# Nanobody design against a cyclic diguanosine monophosphate-binding protein

The target is a cyclic diguanosine monophosphate-binding protein from Gammaproteobacteria.

Target sequence: MSDDRRRFSRIPFDAPVMLSGDNWHCQARLLDISLRGLLVIRPADWNPAYGKALVEARIELSPGCQIVMQIRLAHAEDDMLGFLCEHIDLDSISHLRRLVALNLGDEALLERELGALL

Starting nanobody, numbered sequentially along its chain: EVQLQESGGGLVQAGGSLRLSCAASGSTFRIYRMGWYRQAPGKQREVVAVIHSNGTIIYVDSVKGRFTISRDNAKNTVYLQMNSLKPEDTAVYYCNVQLDSPEFRREWGKGTLVTVSS

Co-folded model of the target and the binder:
Amino acid sequence: MSDDRRRFSRIPFDAPVMLSGDNWHCQARLLDISLRGLLVIRPADWNPAYGKALVEARIELSPGCQIVMQIRLAHAEDDMLGFLCEHIDLDSISHLRRLVALNLGDEALLERELGALL
Amino acid sequence: EVQLQESGGGLVQAGGSLRLSCAASGSTFRIYRMGWYRQAPGKQREVVAVIHSNGTIIYVDSVKGRFTISRDNAKNTVYLQMNSLKPEDTAVYYCNVQLDSPEFRREWGKGTLVTVSS
Repeated sequence: MSDDRRRFSRIPFDAPVMLSGDNWHCQARLLDISLRGLLVIRPADWNPAYGKALVEARIELSPGCQIVMQIRLAHAEDDMLGFLCEHIDLDSISHLRRLVALNLGDEALLERELGALL
Repeated sequence: EVQLQESGGGLVQAGGSLRLSCAASGSTFRIYRMGWYRQAPGKQREVVAVIHSNGTIIYVDSVKGRFTISRDNAKNTVYLQMNSLKPEDTAVYYCNVQLDSPEFRREWGKGTLVTVSS
């Protein structure tokens, strides 16, 4: 079929992720993250209705250092939720860029992936 | 094509131990994530423990400290050492591998039954 879909390097990373929307929030556990999105273990209090609208994800890398994304549910399989990143602010993309760079060790690949987002 | 062969399930008394094995075979492939999922009667299949290519290991909280995942890269085999087993660990345990390919293909084993009697 089509092989044109871009690939973004996935970084396995175990961290809490706060998911929130209009009048709700729940905490998930990160399985991996990329410049394009993230995969989490479904929270116990996840409601399928939450996945019908844009979700805010907050990933605390350390005290005072967060990645904040606006994400959309792309697939749910077993107890995993896969999200695609719709929007990310400049501070968060800087933190994500650093995380990816430390794990890839390939700055040129990172710059190419960042260019694909814009 | 990748095939998964699980072994090591069985009947054990509460407090006992079992070791599960899952060997991946087939054409040359790179593994991104490999590990164990389980499905208890009437429940959704859930992640138990996974190990990623970069060494990141994730356990579900209910098994932390009791289960240990490990791998033998030369054999493309993952192991799950299950200690201090409880009746609530009773389930069919499935091996899963996520390949590091453009399609991000996942392959499932047939499952091995673990029954923990009180």

All structures and outcomes here are computed, not measured, and real binding may differ.

## Step 1: Y32F

The binder's Tyr32, in CDR1, rests against target Arg10, Pro12 and Asp32 and hydrogen bonds to that aspartate. Replacing it with phenylalanine is predicted to be neutral, so the starting design remains the reference, the design on which each step builds. Phe32 loses the hydrogen bond but touches all three residues, suggesting that the ring matters more than the hydroxyl.

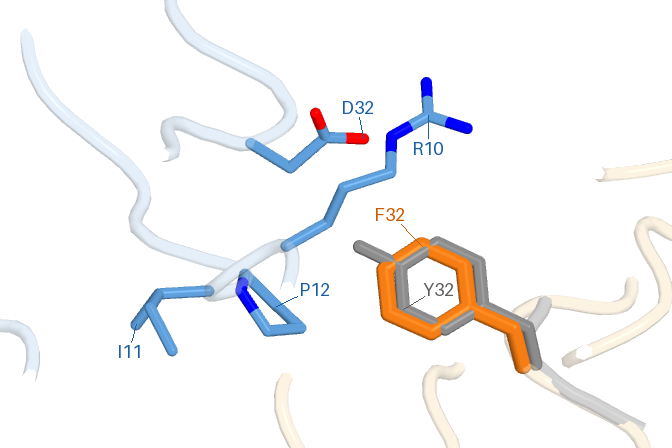
Y32F beside target Arg10, Ile11, Pro12 and Asp32, with the old side chain gray, the new one orange and the target's residues blue. These views use one predicted model apiece and draw its polar contacts as dashes; the text goes by what most predictions agree on, which may be fewer bonds.

## Step 2: R106Y

In CDR3, the binder's Arg106 lies against target Glu77 and forms a salt bridge with it. Tyrosine here is predicted to be strongly deleterious and is dropped. The variant has no reliable binding pose, plausibly because an uncharged ring cannot pair with the carboxylate as arginine does.

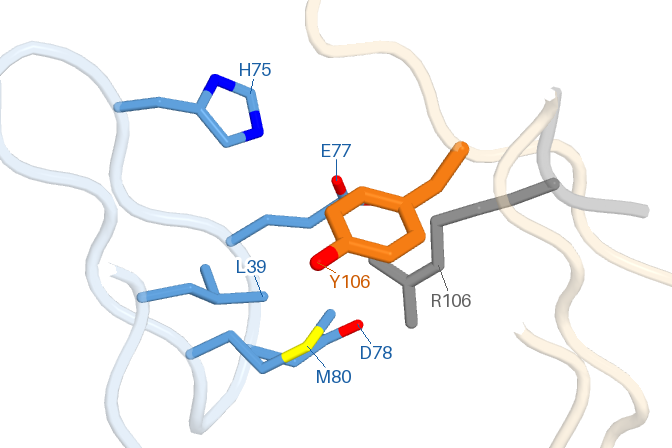
R106Y with target Leu39, His75, Glu77, Asp78 and Met80.

## Step 3: T56A

Thr56 in the binder's CDR2 contacts target Pro12. The prediction for alanine is strongly deleterious, and threonine stays. No convincing complex emerges; the smaller side chain may leave too little surface against the proline ring.

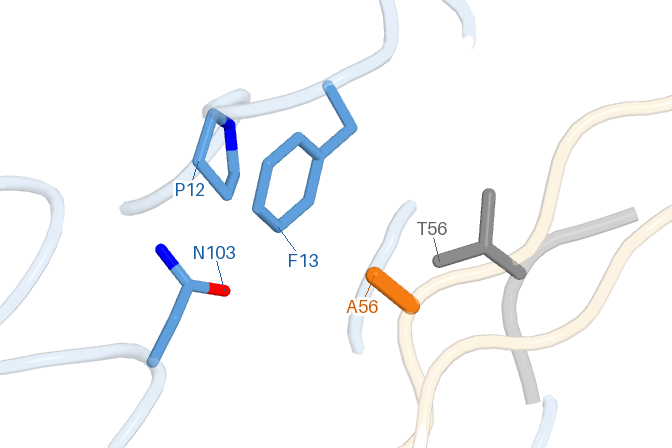
T56A near target Pro12, Phe13 and Asn103.

## Step 4: Y59Q

The binder's Tyr59, also in CDR2, hydrogen bonds through its backbone to target Arg29. Glutamine is predicted to be neutral and is not adopted. The bond survives, as expected of one that needs no particular side chain. Binder Lys64 also ceases to sit near the like-charged Arg29, without evident gain.

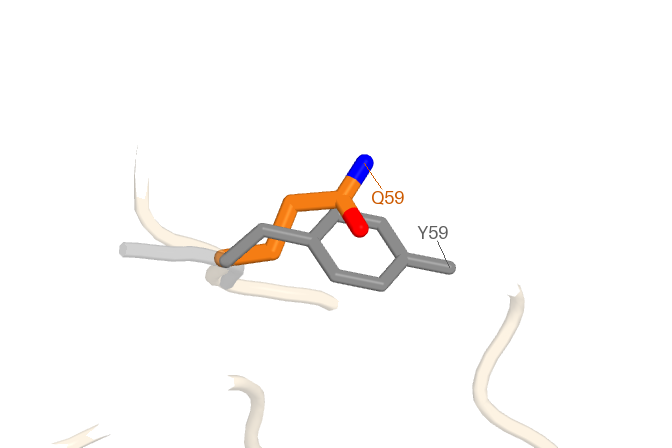
Y59Q, with no target residue close enough to be drawn.

## Step 5: R33H

Arg33 in the binder's CDR1 forms a salt bridge with target Asp32, though it also lies near the positive Arg10. Histidine is predicted to be strongly deleterious, leaving the reference unchanged. The nanobody finds no dependable pose. Shorter and mostly uncharged, histidine probably cannot sustain the salt bridge.

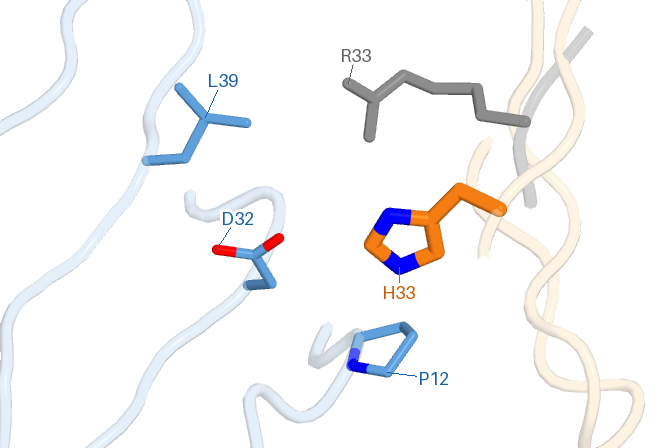
R33H with target Pro12, Asp32 and Leu39.

## Step 6: R33I

Isoleucine now replaces the same binder arginine, the partner of target Asp32 and neighbor of Arg10. This replacement is predicted to be strongly deleterious and is discarded. Again the pose is uncertain. With both variants, losing the attraction to Asp32 seems to outweigh any relief of repulsion from Arg10.

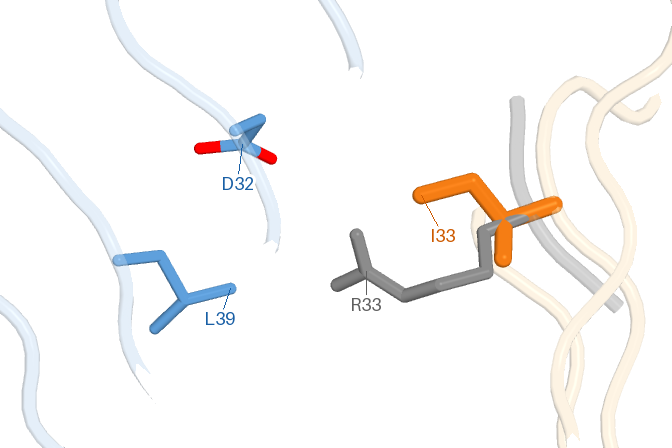
R33I laid onto the reference's pose, beside target Asp32 and Leu39.

## Step 7: Q98E

The binder's Gln98, in CDR3, makes no consistent contact with the target. Glutamate is predicted to be beneficial, and this variant becomes the reference. Glu98 forms a salt bridge with target Arg10. The two side chains are nearly the same shape, so the gain likely comes from the charge, which may also offset the repulsion between Arg10 and binder Arg33.

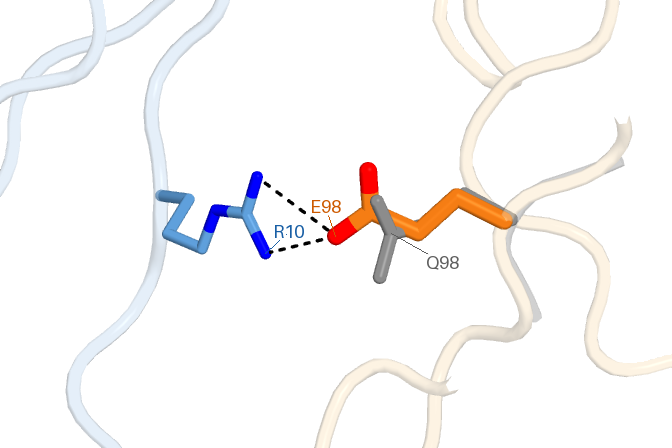
Q98E and target Arg10.

## Step 8: T56A

With Glu98 in place, the binder's Thr56 still rests on target Pro12, and alanine is tried again. The predicted effect is deleterious, so Thr56 is retained. This time a pose holds, with Ala56 only grazing the proline. That supports a packing role for threonine, and the new salt bridge may cushion its loss.

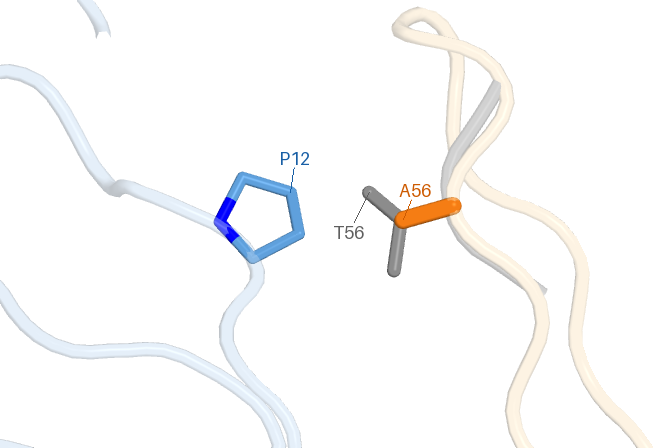
T56A beside target Pro12.

## Step 9: F104Y

Phe104 in the binder's CDR3 lies against target Arg10. Adding a hydroxyl to make tyrosine is predicted to be neutral, and the reference keeps phenylalanine. Tyr104 makes the same contact and gains no hydrogen bond to the target. Either ring apparently offers arginine a suitable face.

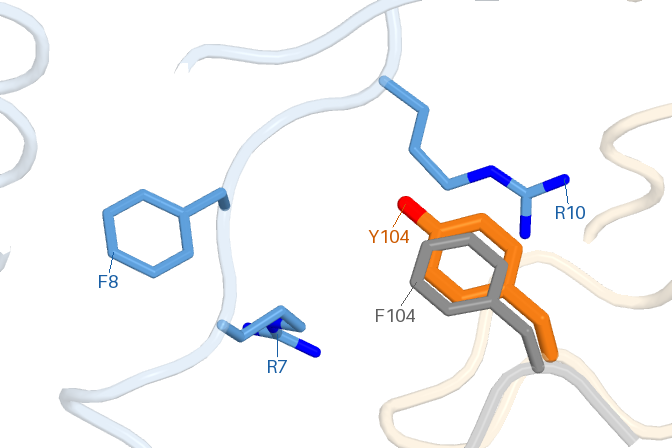
F104Y with target Arg7, Phe8 and Arg10.

## Step 10: Y32W

In the current reference, binder Tyr32 touches target Arg10 and Pro12 and hydrogen bonds to Asp32. Tryptophan is predicted to be deleterious and is set aside. Trp32 touches all three but lacks the hydrogen bond. Since phenylalanine also lacked it at no apparent cost, the bulkier ring system is the likelier problem.

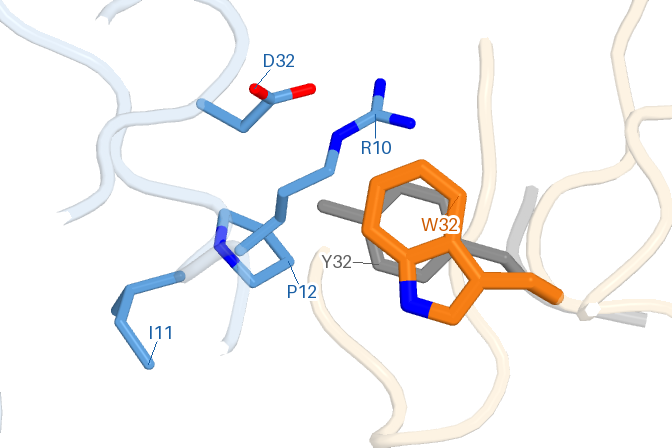
Y32W among target Arg10, Ile11, Pro12 and Asp32.

## Step 11: N54I

Asn54, in the binder's CDR2, contacts target Pro12. For isoleucine the prediction is deleterious, and the reference stands. Ile54 still touches the proline, so the contacts do not explain the decline. A branched, nonpolar side chain may suit this loop position poorly.

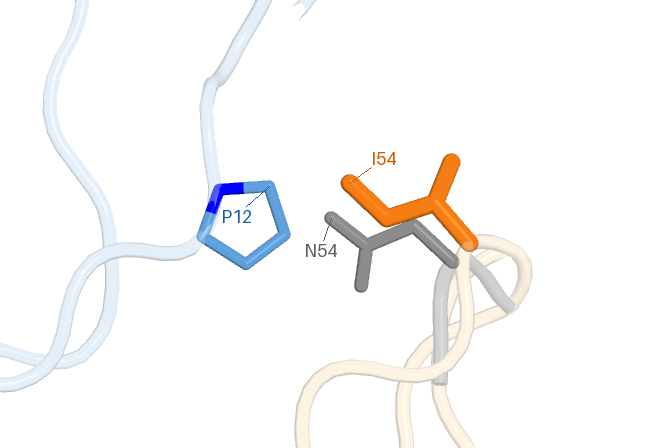
N54I next to target Pro12.

## Step 12: Y32M

Methionine replaces the binder's Tyr32, which meets target Arg10, Pro12 and Asp32. The change is predicted to be strongly deleterious and is not kept. No trustworthy pose results. A flexible chain, although hydrophobic, probably cannot reproduce the flat surface that a ring presents to arginine and proline.

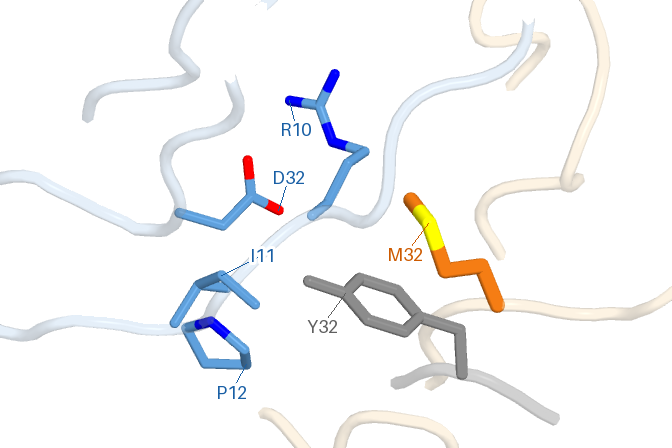
Y32M with target Arg10, Ile11, Pro12 and Asp32.

## Step 13: Y32A

Alanine cuts binder Tyr32 back to a methyl group, removing the ring and hydroxyl that face target Arg10, Pro12 and Asp32. A strongly deleterious effect is predicted, so tyrosine remains. The complex is again poorly defined. Together, the replacements here point to a need for a single aromatic ring.

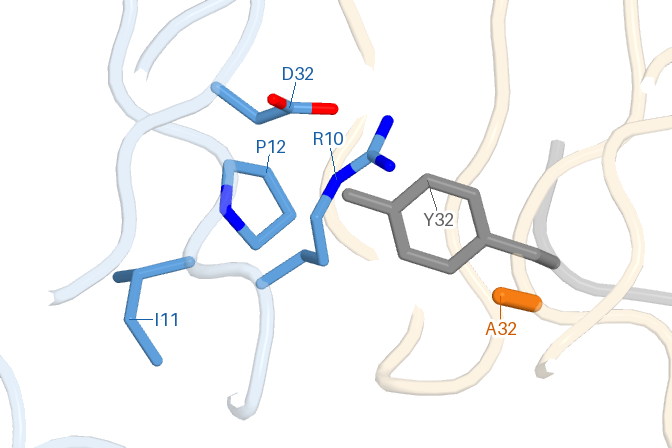
Y32A near target Arg10, Ile11, Pro12 and Asp32.

## Step 14: R106K

The binder's Arg106 now forms salt bridges with target Glu77 and Asp78 and touches Met80. Lysine is predicted to be neutral and is not carried forward. Lys106 keeps only the Glu77 bridge, while binder Tyr32 gains packing against target Asp32. A positive charge reaching Glu77 appears to be enough.

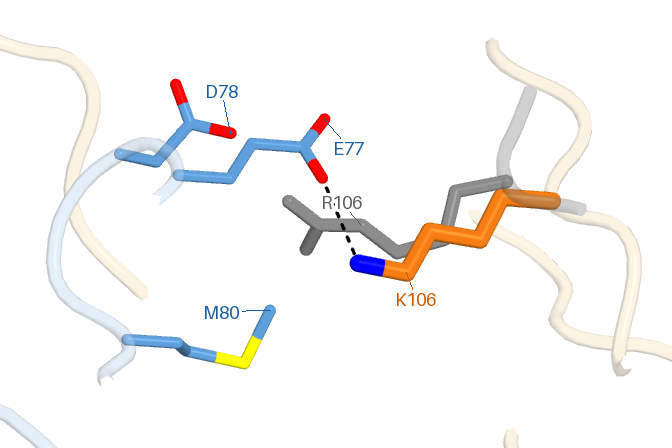
R106K facing target Glu77, Asp78 and Met80.

## Step 15: N54D

Aspartate replaces the binder's Asn54, which rests on target Pro12. This is predicted to be beneficial, giving a new reference with Q98E+N54D. Asp54 keeps the proline contact and forms no salt bridge. Elsewhere, binder Ile58 gains contact with target Arg29, while Tyr59 loses its backbone hydrogen bond to it. CDR2 may settle differently, but these contacts do not clearly explain the gain.

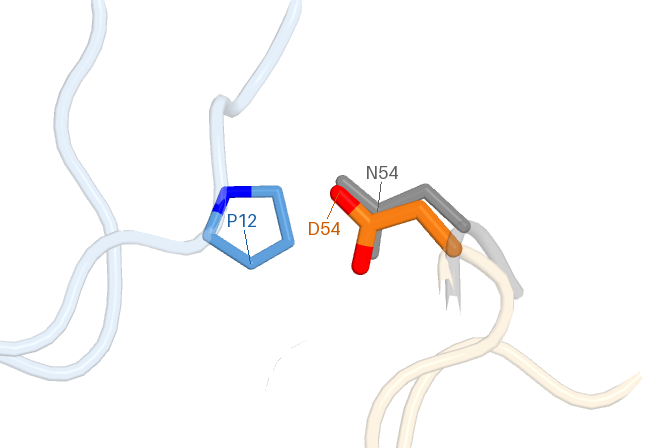
N54D beside target Pro12.

## Step 16: V50T

Val50 in the binder's CDR2 only brushes target Leu31. Threonine is predicted to be strongly deleterious, and valine stays. The variant has no well-defined pose, which so light a contact hardly explains. As the shapes are similar, the hydroxyl may be unwelcome in nonpolar surroundings or may disturb the nanobody's own packing.

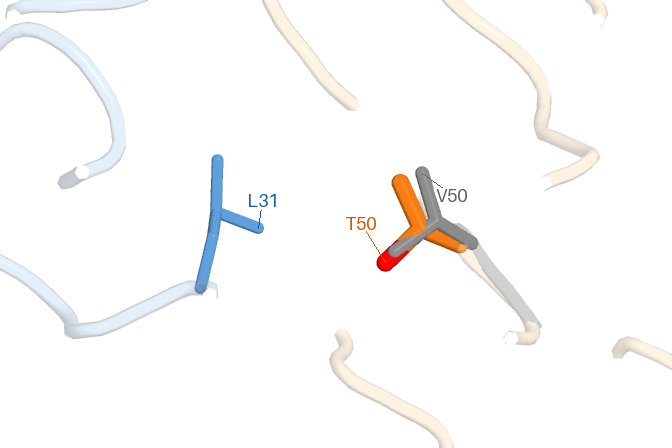
V50T laid onto the reference's pose, near target Leu31.

## Step 17: D54E

The binder's Asp54, in contact with target Pro12, is lengthened to glutamate. The outcome is predicted to be deleterious, so aspartate is kept. Glu54 still touches the proline. Binder Ile58 loses its contact with target Arg29, Tyr59 regains its backbone bond there, and Arg45 packs against target Asp78. Charge alone seems insufficient, and the position may favor a short polar side chain.

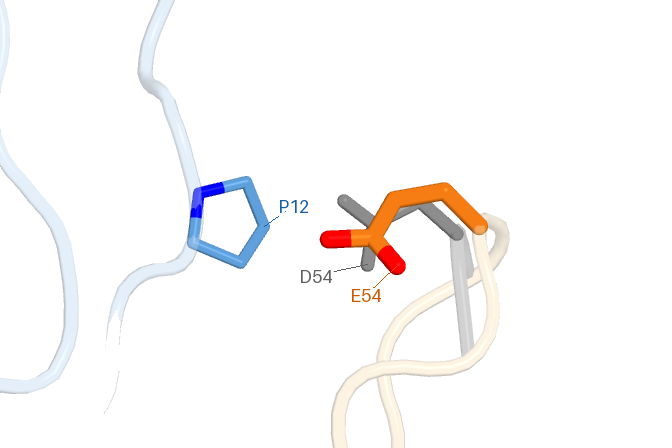
D54E with target Pro12.

## Step 18: R106L

In this reference, binder Arg106 bridges to target Glu77 and Asp79 and touches Met80. Leucine is predicted to be strongly deleterious and is rejected. Leu106 retains only the Met80 contact, and binder Phe104 leaves target Arg10. Framework residues Gln44, Arg45 and Val47 gain polar contacts with target Arg42, Asp78 and Asp79, respectively, but these do not compensate. As with tyrosine, the missing positive charge is the likely cause.

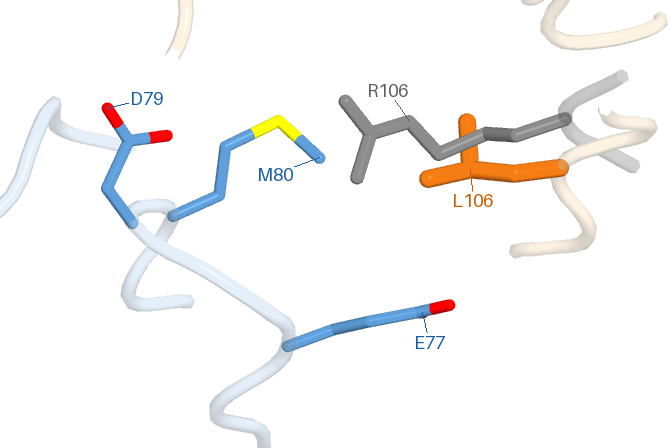
R106L near target Glu77, Asp79 and Met80.

## What the predictions favor

The best design carries Q98E+N54D. It is predicted to be a large improvement on the start, with a moderately confident modelled interface.

Final sequence: EVQLQESGGGLVQAGGSLRLSCAASGSTFRIYRMGWYRQAPGKQREVVAVIHSDGTIIYVDSVKGRFTISRDNAKNTVYLQMNSLKPEDTAVYYCNVELDSPEFRREWGKGTLVTVSS

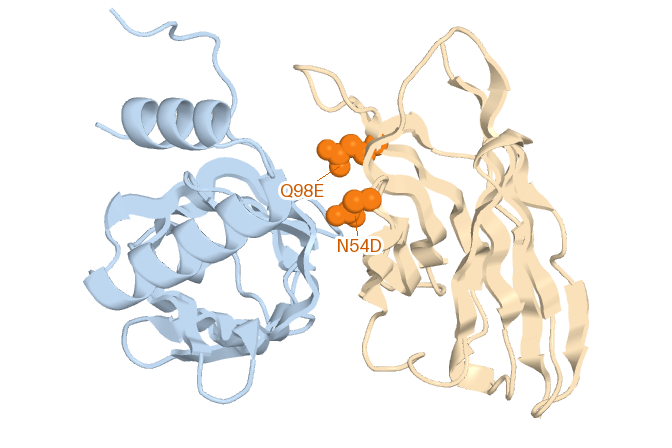
The final complex, with the target pale blue, the binder pale orange and the side chains that differ from the start as orange spheres.

The predictions favor a binder that matches the target's charges locally. Binder Arg33 pairs with target Asp32, arginine or lysine at position 106 meets Glu77, and Glu98 engages Arg10. Binder Asp100 and Asp61 add salt bridges to target Arg7 and Arg29, though neither was varied.

Around target Arg10 and Pro12, shape appears to matter. Tyrosine or phenylalanine serves at binder positions 32 and 104, threonine is preferred to alanine at 56, and aspartate is the best residue tried at 54. Val50 is worth keeping despite its slight contact, while position 59 tolerates glutamine. Further packing, untested here, comes from binder His52 on Pro12, Ile58 on Asp14, Arg29 and Leu31, and framework Tyr37 and Val47 around Asp79.

The changes to avoid are removing the positive charge at 33 or 106, enlarging or losing the ring at 32, shrinking Thr56, placing isoleucine or glutamate at 54, and introducing a hydroxyl at 50.